# Nanobody mutations against CheW

The target is chemotaxis protein CheW from Bacillota: MAERQYVIFKLCGEEYGVAIQHVQEITEYKQATSVPNVPDFIEGIINLRGNITPIVSLKKKFNLQEKEIKESNRIIIINLMDKQVGFIVDDASQVLTMDEKQIENPPELLTGIERQYIIGIGKVDEKIIILLDLEKILTEKEKQEIQAM

The starting nanobody, numbered sequentially along its chain, is: EVQLVESGGGVVQPGGSLRLSCAASGFTIGSSYMYWYRQAAGIERELIASILDDGTIYYVDSVKGRFTISRDNSENTMYLQMNSLRAEDTGLYYCARFGPEDDGGGPSEGLFRMYWGQGTLVTVSS

In silico complex, binder last:
Amino acid sequence: MAERQYVIFKLCGEEYGVAIQHVQEITEYKQATSVPNVPDFIEGIINLRGNITPIVSLKKKFNLQEKEIKESNRIIIINLMDKQVGFIVDDASQVLTMDEKQIENPPELLTGIERQYIIGIGKVDEKIIILLDLEKILTEKEKQEIQAM
Amino acid sequence: EVQLVESGGGVVQPGGSLRLSCAASGFTIGSSYMYWYRQAAGIERELIASILDDGTIYYVDSVKGRFTISRDNSENTMYLQMNSLRAEDTGLYYCARFGPEDDGGGPSEGLFRMYWGQGTLVTVSS
């Protein structure tokens, strides 16, 4: 069966993964320039080597506790269709391979509407890794708003 | 400067074989995350195979058992052996590397980026 590779990152001490297929880069944190009339989880935009790139706060999208930005913070740049979008994370340090036997469905007690972003739960050694579909994190309206930016 | 140059593409009949090469410069292929992607007309690039710095290999289901990824660290070259080719394998094949601009540093040290070759065209047709 298929094995897949994931970029592993942290939010508030928990480990998450995103499929490598969509990842363009991991870069140092840059403070975004605010843009009016966007959802709260849109921090703004940055200029990434001439490309205007919208920046999303996953902590705000997931209603997690926010803390001060540190030098260890990273932005993961994802290709969504034909647009680059950045996601602020606490740390991004590994690429891991997981086969489907290491990935379980999310626990049934956690299958709320906010759980739709979760592809599965990876188990590697003693670690639990929450696998995300970043395309599902944004609604179609939000994707359209980002494309207009 | 990281450079990736693919070669070995061409026209082949269904059931045939091709071997693609990816010559790398500006970094050490054996210490890098290396990938093959392909792109059919009108479709996003799809990851099809990878070989990690520790030698761990990955394939998508559609090519598993038909394609073999390998590398020759002395030649700083990655290969994709494609057997039992099908019409749906037609596309532009890209070599890619995920890592820093040089051999130094991990993701916590700075920029980690997907670097792409120019692509080599594979056409499977009768």

All structures and binding changes here are computer predictions, not laboratory measurements.

1. What do L52->H in the nanobody's CDR2 and R113->Y in its CDR3 do to the starting baseline? The modelled interaction gets much weaker. L52 rests against target Q5 and R113 forms a salt bridge with target E25, but the variant has no reliable placement. Losing a positive charge beside that glutamate may matter, though the two mutations cannot be separated.

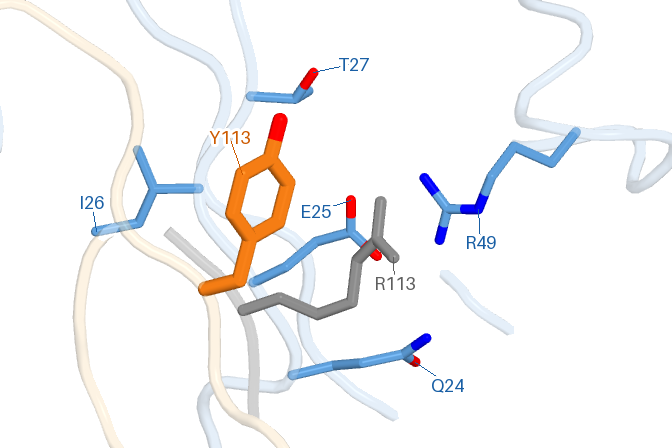
R113->Y is shown with target E25 and R49, the old side chain gray, the new one orange and target residues blue. These views use one predicted model apiece and draw its polar contacts as dashes; the description keeps to bonds found in a majority of the models.

2. How does the design fare with E109->P and F112->Y, both in CDR3? It is superior by the score and becomes the baseline. E109 only grazes target E28, whereas the P109 backbone hydrogen-bonds to target R74. Y112 keeps the backbone pairing with target I26 and adds packing against it. Proline may steady the loop while removing an acid near another acid. Elsewhere, L111 gains contact with target E28 and W116 bonds to target Q24, while R45 loses its bond to target Q21.

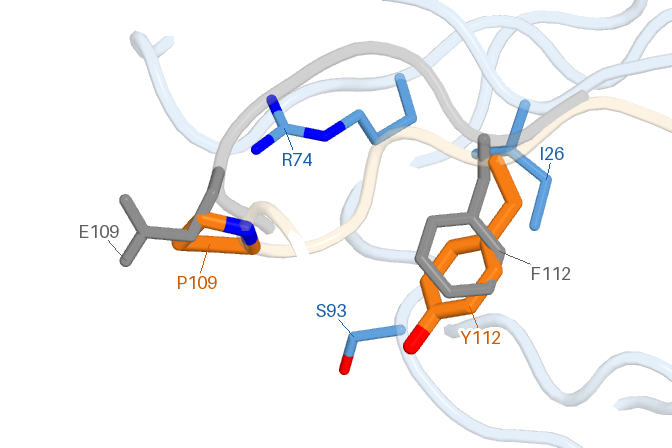
F112->Y and E109->P appear with target I26, R74 and S93.

3. What follows from the CDR3 mutations F98->Y and Y112->L? The result is far inferior by the score. In the baseline, F98 sits among target V7, I20, V23, I26 and V95, and Y112 lies against target I26. The variant cannot be positioned with confidence; one possible cause is a polar hydroxyl entering that hydrophobic patch.

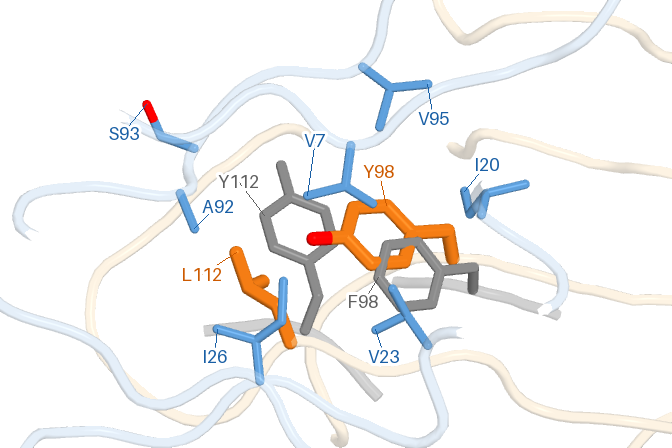
F98->Y and Y112->L are drawn with target V7, I20, V23, I26 and V95.

4. Suppose I57->Y in CDR2 accompanies R113->W in CDR3: what happens? This step greatly weakens the modelled interaction and leaves the docking uncertain. I57 hardly reaches target E3, so the likelier cause is replacing the flexible, charged R113 beside target E25 with a bulky neutral ring.

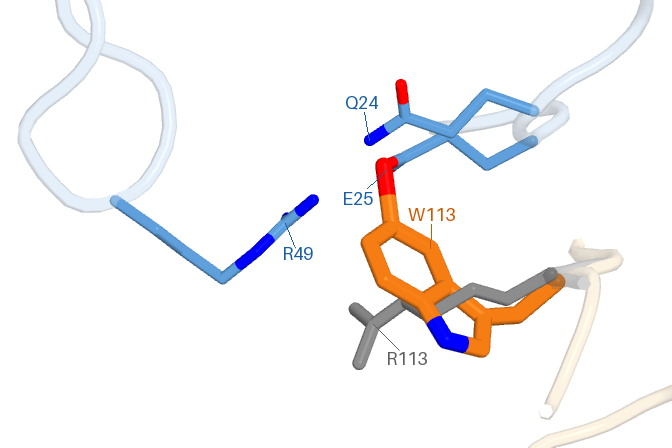
R113->W is shown beside target Q24, E25 and R49.

5. Where do Y58->S in CDR2 and S108->I in CDR3 lead? The modelled interaction gets stronger, and both mutations are kept. Y58 leans on target E3, while the smaller S58 hydrogen-bonds to its backbone, perhaps a better match for this polar spot. Position 108 has no lasting target contact before or after. The gain comes despite R113 losing its salt bridge with target E25, so that bridge seems dispensable here.

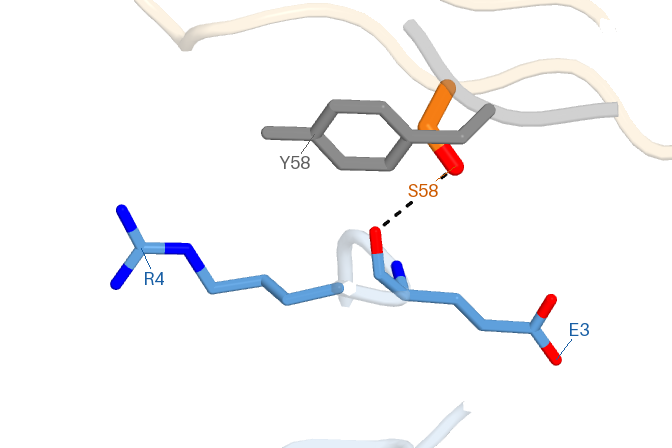
Y58->S appears next to target E3 and R4.

6. What if S58->Y and Y112->F restore two original residues? By the score, the variant is far inferior, and it finds no dependable orientation. The mutations alter the residues bonding to the backbones of target E3 and I26. Since the starting design accommodates both Y58 and F112, contacts alone do not explain so large a drop.

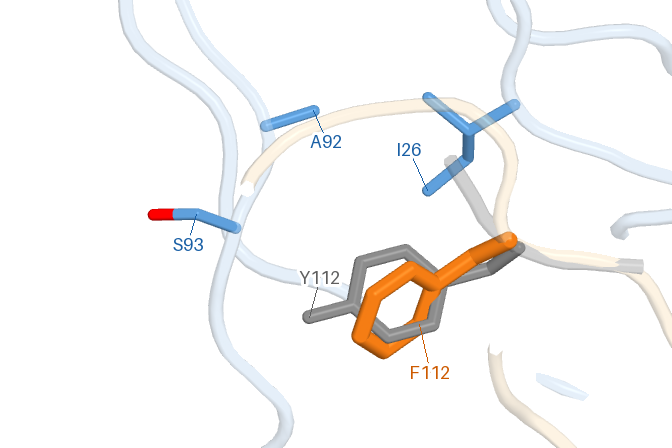
Y112->F is drawn with target I26, A92 and S93.

7. How do G110->W and Y112->L in CDR3 compare with the baseline? They make the modelled interaction much weaker, with no trustworthy complex to inspect. The baseline's G110 backbone bonds to target R74, and Y112 presses against target I26. Glycine permits backbone shapes that tryptophan resists, so the loop may be distorted, although losing the tyrosine ring could also contribute.

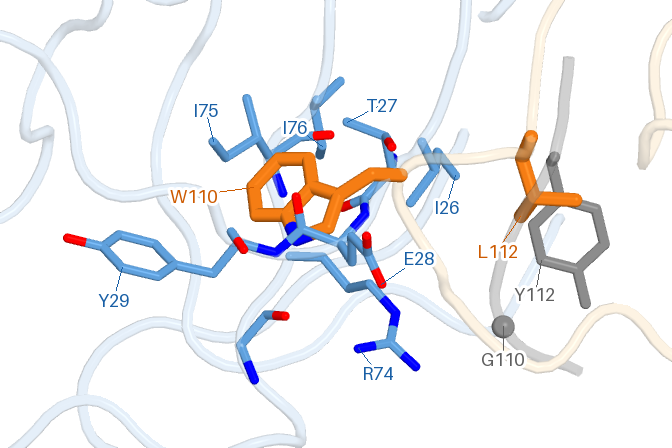
Y112->L and G110->W are overlaid on the earlier design's pose, near target I26, T27, E28 and R74.

8. What comes of the neighbouring mutations Y112->W and R113->S? The design proves far inferior by the score, and its placement is unresolved. Beforehand, Y112 pairs with the target strand at I26 and R113 lies along target E25 and R49. Tryptophan may crowd the first site, while serine is probably too short to cover the second.

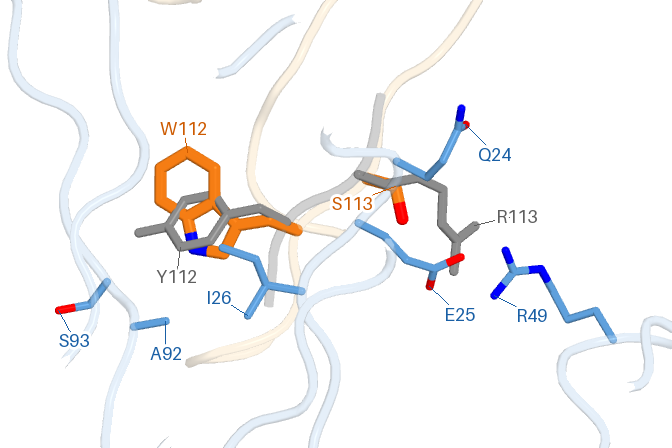
Y112->W and R113->S appear with target E25, I26 and R49.

9. Which way do L52->Y in CDR2 and L111->R in CDR3 move the prediction? The modelled interaction gets weaker. Y52 adds hydrogen bonds to target Q5 and T97, and R111 forms a salt bridge with target E28. However, the leucine's packing against target T27 and R74 disappears. New polar contacts carry a cost in shedding water and may not repay that loss.

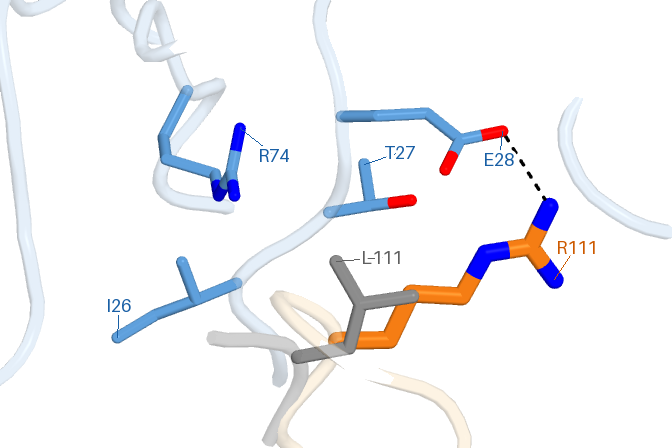
L111->R is shown among target T27, E28 and R74.

10. What is the effect of G110->D with M114->Y, both in CDR3? The pair is far inferior by the score and yields no convincing arrangement. Baseline M114 holds target Q24 through backbone hydrogen bonds and packing, while G110 bonds to target R74. A rigid ring may fit poorly where flexible methionine lies, and aspartate could restrict the loop despite complementing arginine's charge.

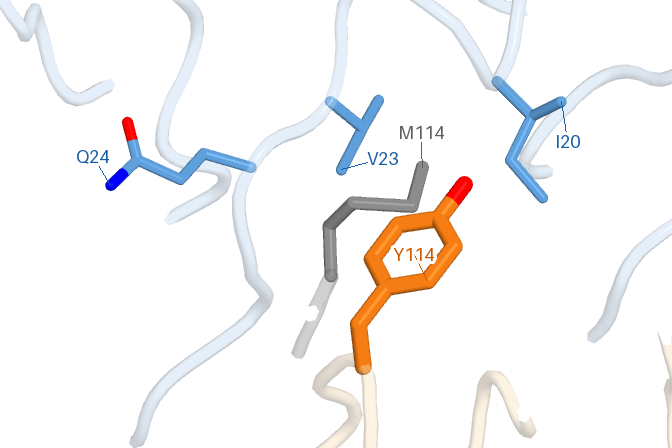
M114->Y is drawn beside target I20, V23 and Q24.

11. How do T56->S in CDR2 and E101->I in CDR3 turn out? They are superior by the score, and both join the baseline. Position 56 gives up a glancing contact with target E3. E101 has no consistent partner, but I101 settles against target E25, and R113 regains its salt bridge with that residue. Removing a negative charge near this glutamate plausibly helps, though neither mutation is tested alone.

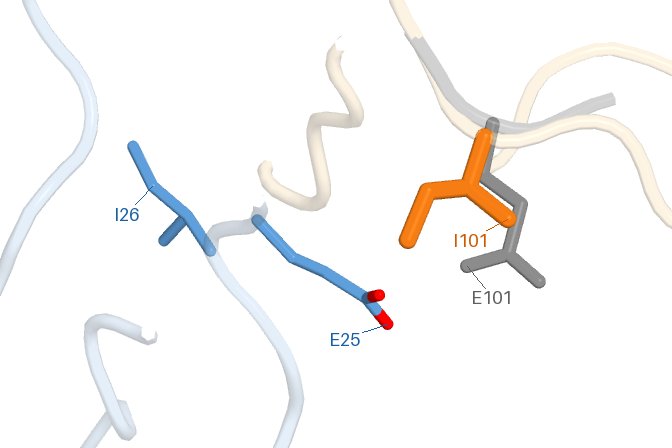
E101->I appears with target E25 and I26.

12. What results from Y35->T in CDR1 and L111->E in CDR3? The modelled interaction becomes far weaker. T35 still hydrogen-bonds to target Q5 but no longer covers target I20. E111 bonds to the backbone of target E28, yet brings like charges together and loses contact with target R74. Despite some new packing elsewhere, the Y37 bond and L47 packing at target Q21 vanish, as does L52 packing at target Q5. Both repulsion and a shifted fit may contribute.

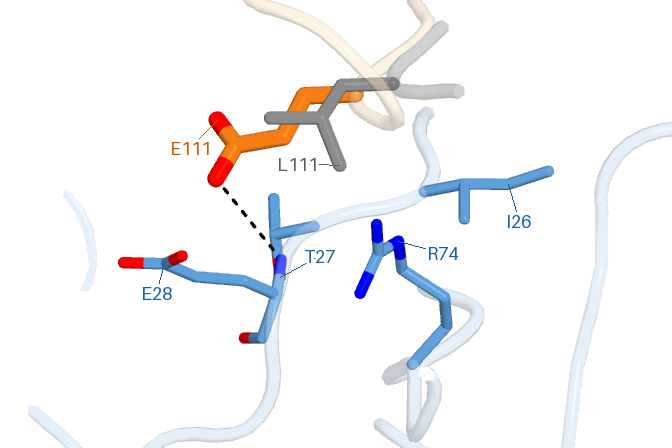
L111->E is shown with target T27, E28 and R74.

13. How does the baseline respond to L52->K in CDR2 and I101->V in CDR3? This variant is greatly inferior by the score. Where leucine sits firmly on target Q5, lysine only brushes target Q5 and T97, and the shorter V101 loses steady contact with target E25. Framework contacts with target Q21 and Q24 also go, suggesting a wider loosening.

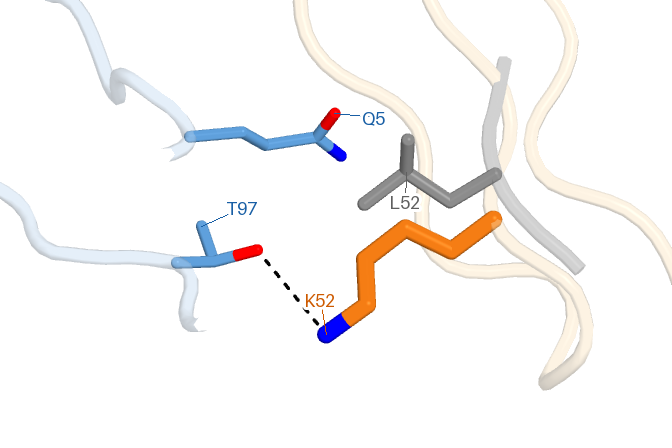
L52->K is drawn near target Q5 and T97.

14. What happens when CDR3 takes F98->Y and M114->Y together? A much weaker modelled interaction results, without a credible binding position. F98 normally occupies the hydrophobic patch around target I20 and V95, and M114 runs along target Q24. Both tyrosines also feature in earlier large losses, consistent with a preference for nonpolar side chains, but neither is isolated.

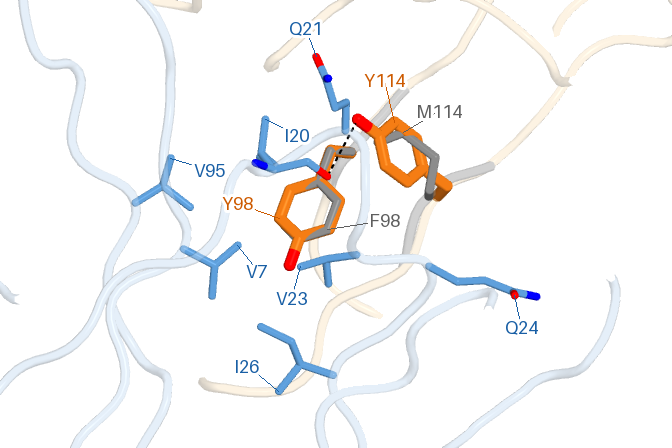
F98->Y and M114->Y appear among target I20, V23, Q24, I26 and V95.

15. What do G106->R and L111->A in CDR3 bring? By the score, this step is far inferior. Position 106 makes no sustained contact either way. L111 covers target T27, E28 and R74, whereas alanine merely skims the surface. Y112 also stops packing against target I26, although P109 regains a bond to target R74. Leucine's nonpolar bulk probably supports this stretch of the loop.

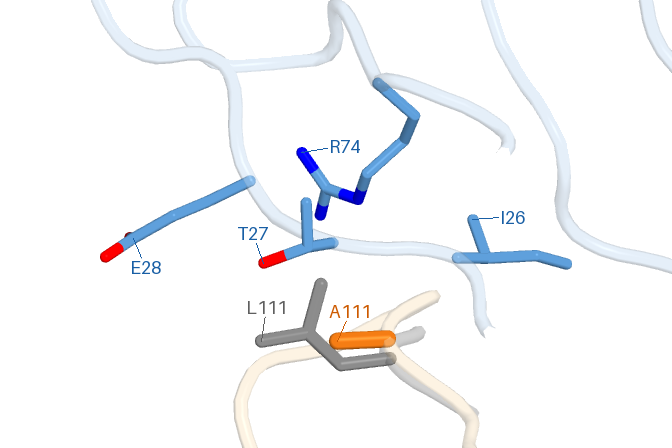
L111->A is shown with target I26, T27, E28 and R74.

16. Where does the CDR3 combination of G110->S and Y112->L land? The modelled interaction weakens sharply. S110 bonds to target E25 in place of glycine's backbone bond to target R74, while L112 retains both kinds of contact with target I26. F98 and I108 gain packing, but I101 leaves target E25, and Y37 and L47 lose contacts with target Q21. Even a small side chain at 110 may reposition the loop, though leucine could share responsibility.

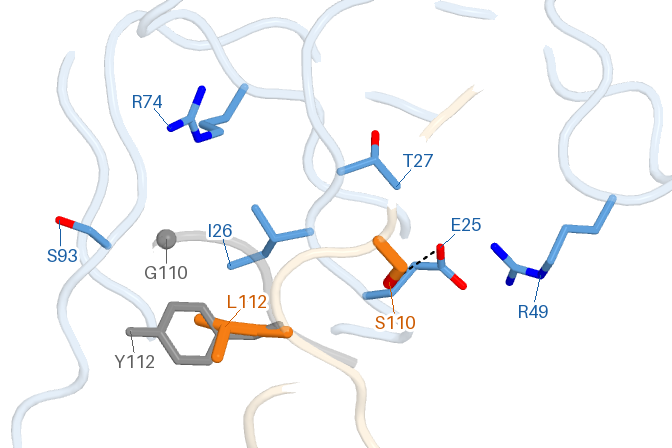
Y112->L and G110->S are drawn with target E25, I26 and R74.

17. What is predicted for F98->G and G110->I in CDR3? The design is far inferior by the score, with no well-defined complex. Glycine removes the ring that meets target I20, V23, I26 and V95, probably leaving a gap. Branched isoleucine may also strain the backbone that bonds to target R74.

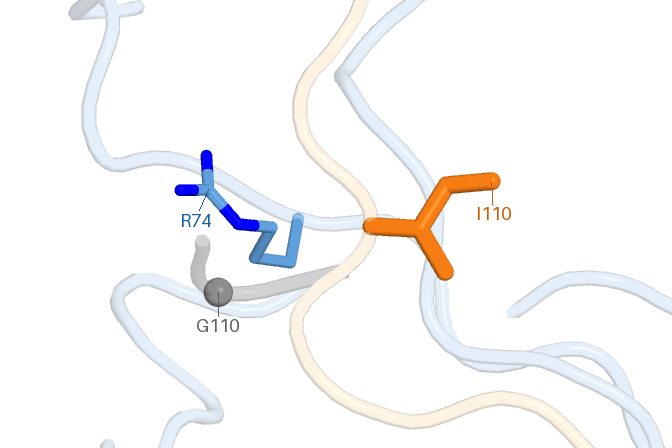
G110->I is overlaid on the earlier design's pose beside target R74.

The best design comes from step 11 and is far superior to the start by the score. It carries T56->S, Y58->S, E101->I, S108->I, E109->P and F112->Y: EVQLVESGGGVVQPGGSLRLSCAASGFTIGSSYMYWYRQAAGIERELIASILDDGSISYVDSVKGRFTISRDNSENTMYLQMNSLRAEDTGLYYCARFGPIDDGGGPIPGLYRMYWGQGTLVTVSS

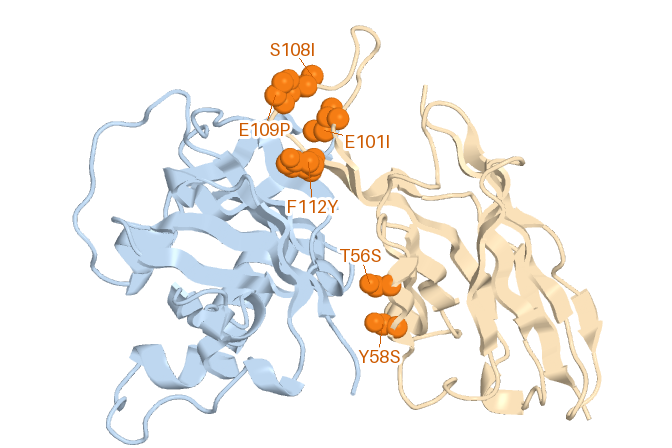
The whole final complex shows CheW in pale blue and the nanobody in pale orange, with side chains that differ from the start as orange spheres.

Against CheW, the predictions favor a CDR3 that pairs its backbone with the target strand, through Y112 at target I26 and M114 at target Q24. They favor a nonpolar ring at F98 for the hydrophobic patch, glycine at 110 beside target R74, and leucine at 111 across target T27, E28 and R74. Target E25 appears best served by neutral I101 and long, positive R113. Outside CDR3, nanobody Y35 and L52 meet target Q5, Y33 covers target V95, Y37 and L47 hold target Q21, and W116 bonds to target Q24.

Because every step pairs two mutations, these individual preferences remain inferences. The predictions favor keeping the central packing intact while adjusting lightly engaged positions. They disfavor a hydroxyl or a cavity at nanobody position 98, a side chain at 110, a charged or tiny residue at 111, and replacing Y35, L52, Y112, R113 or M114.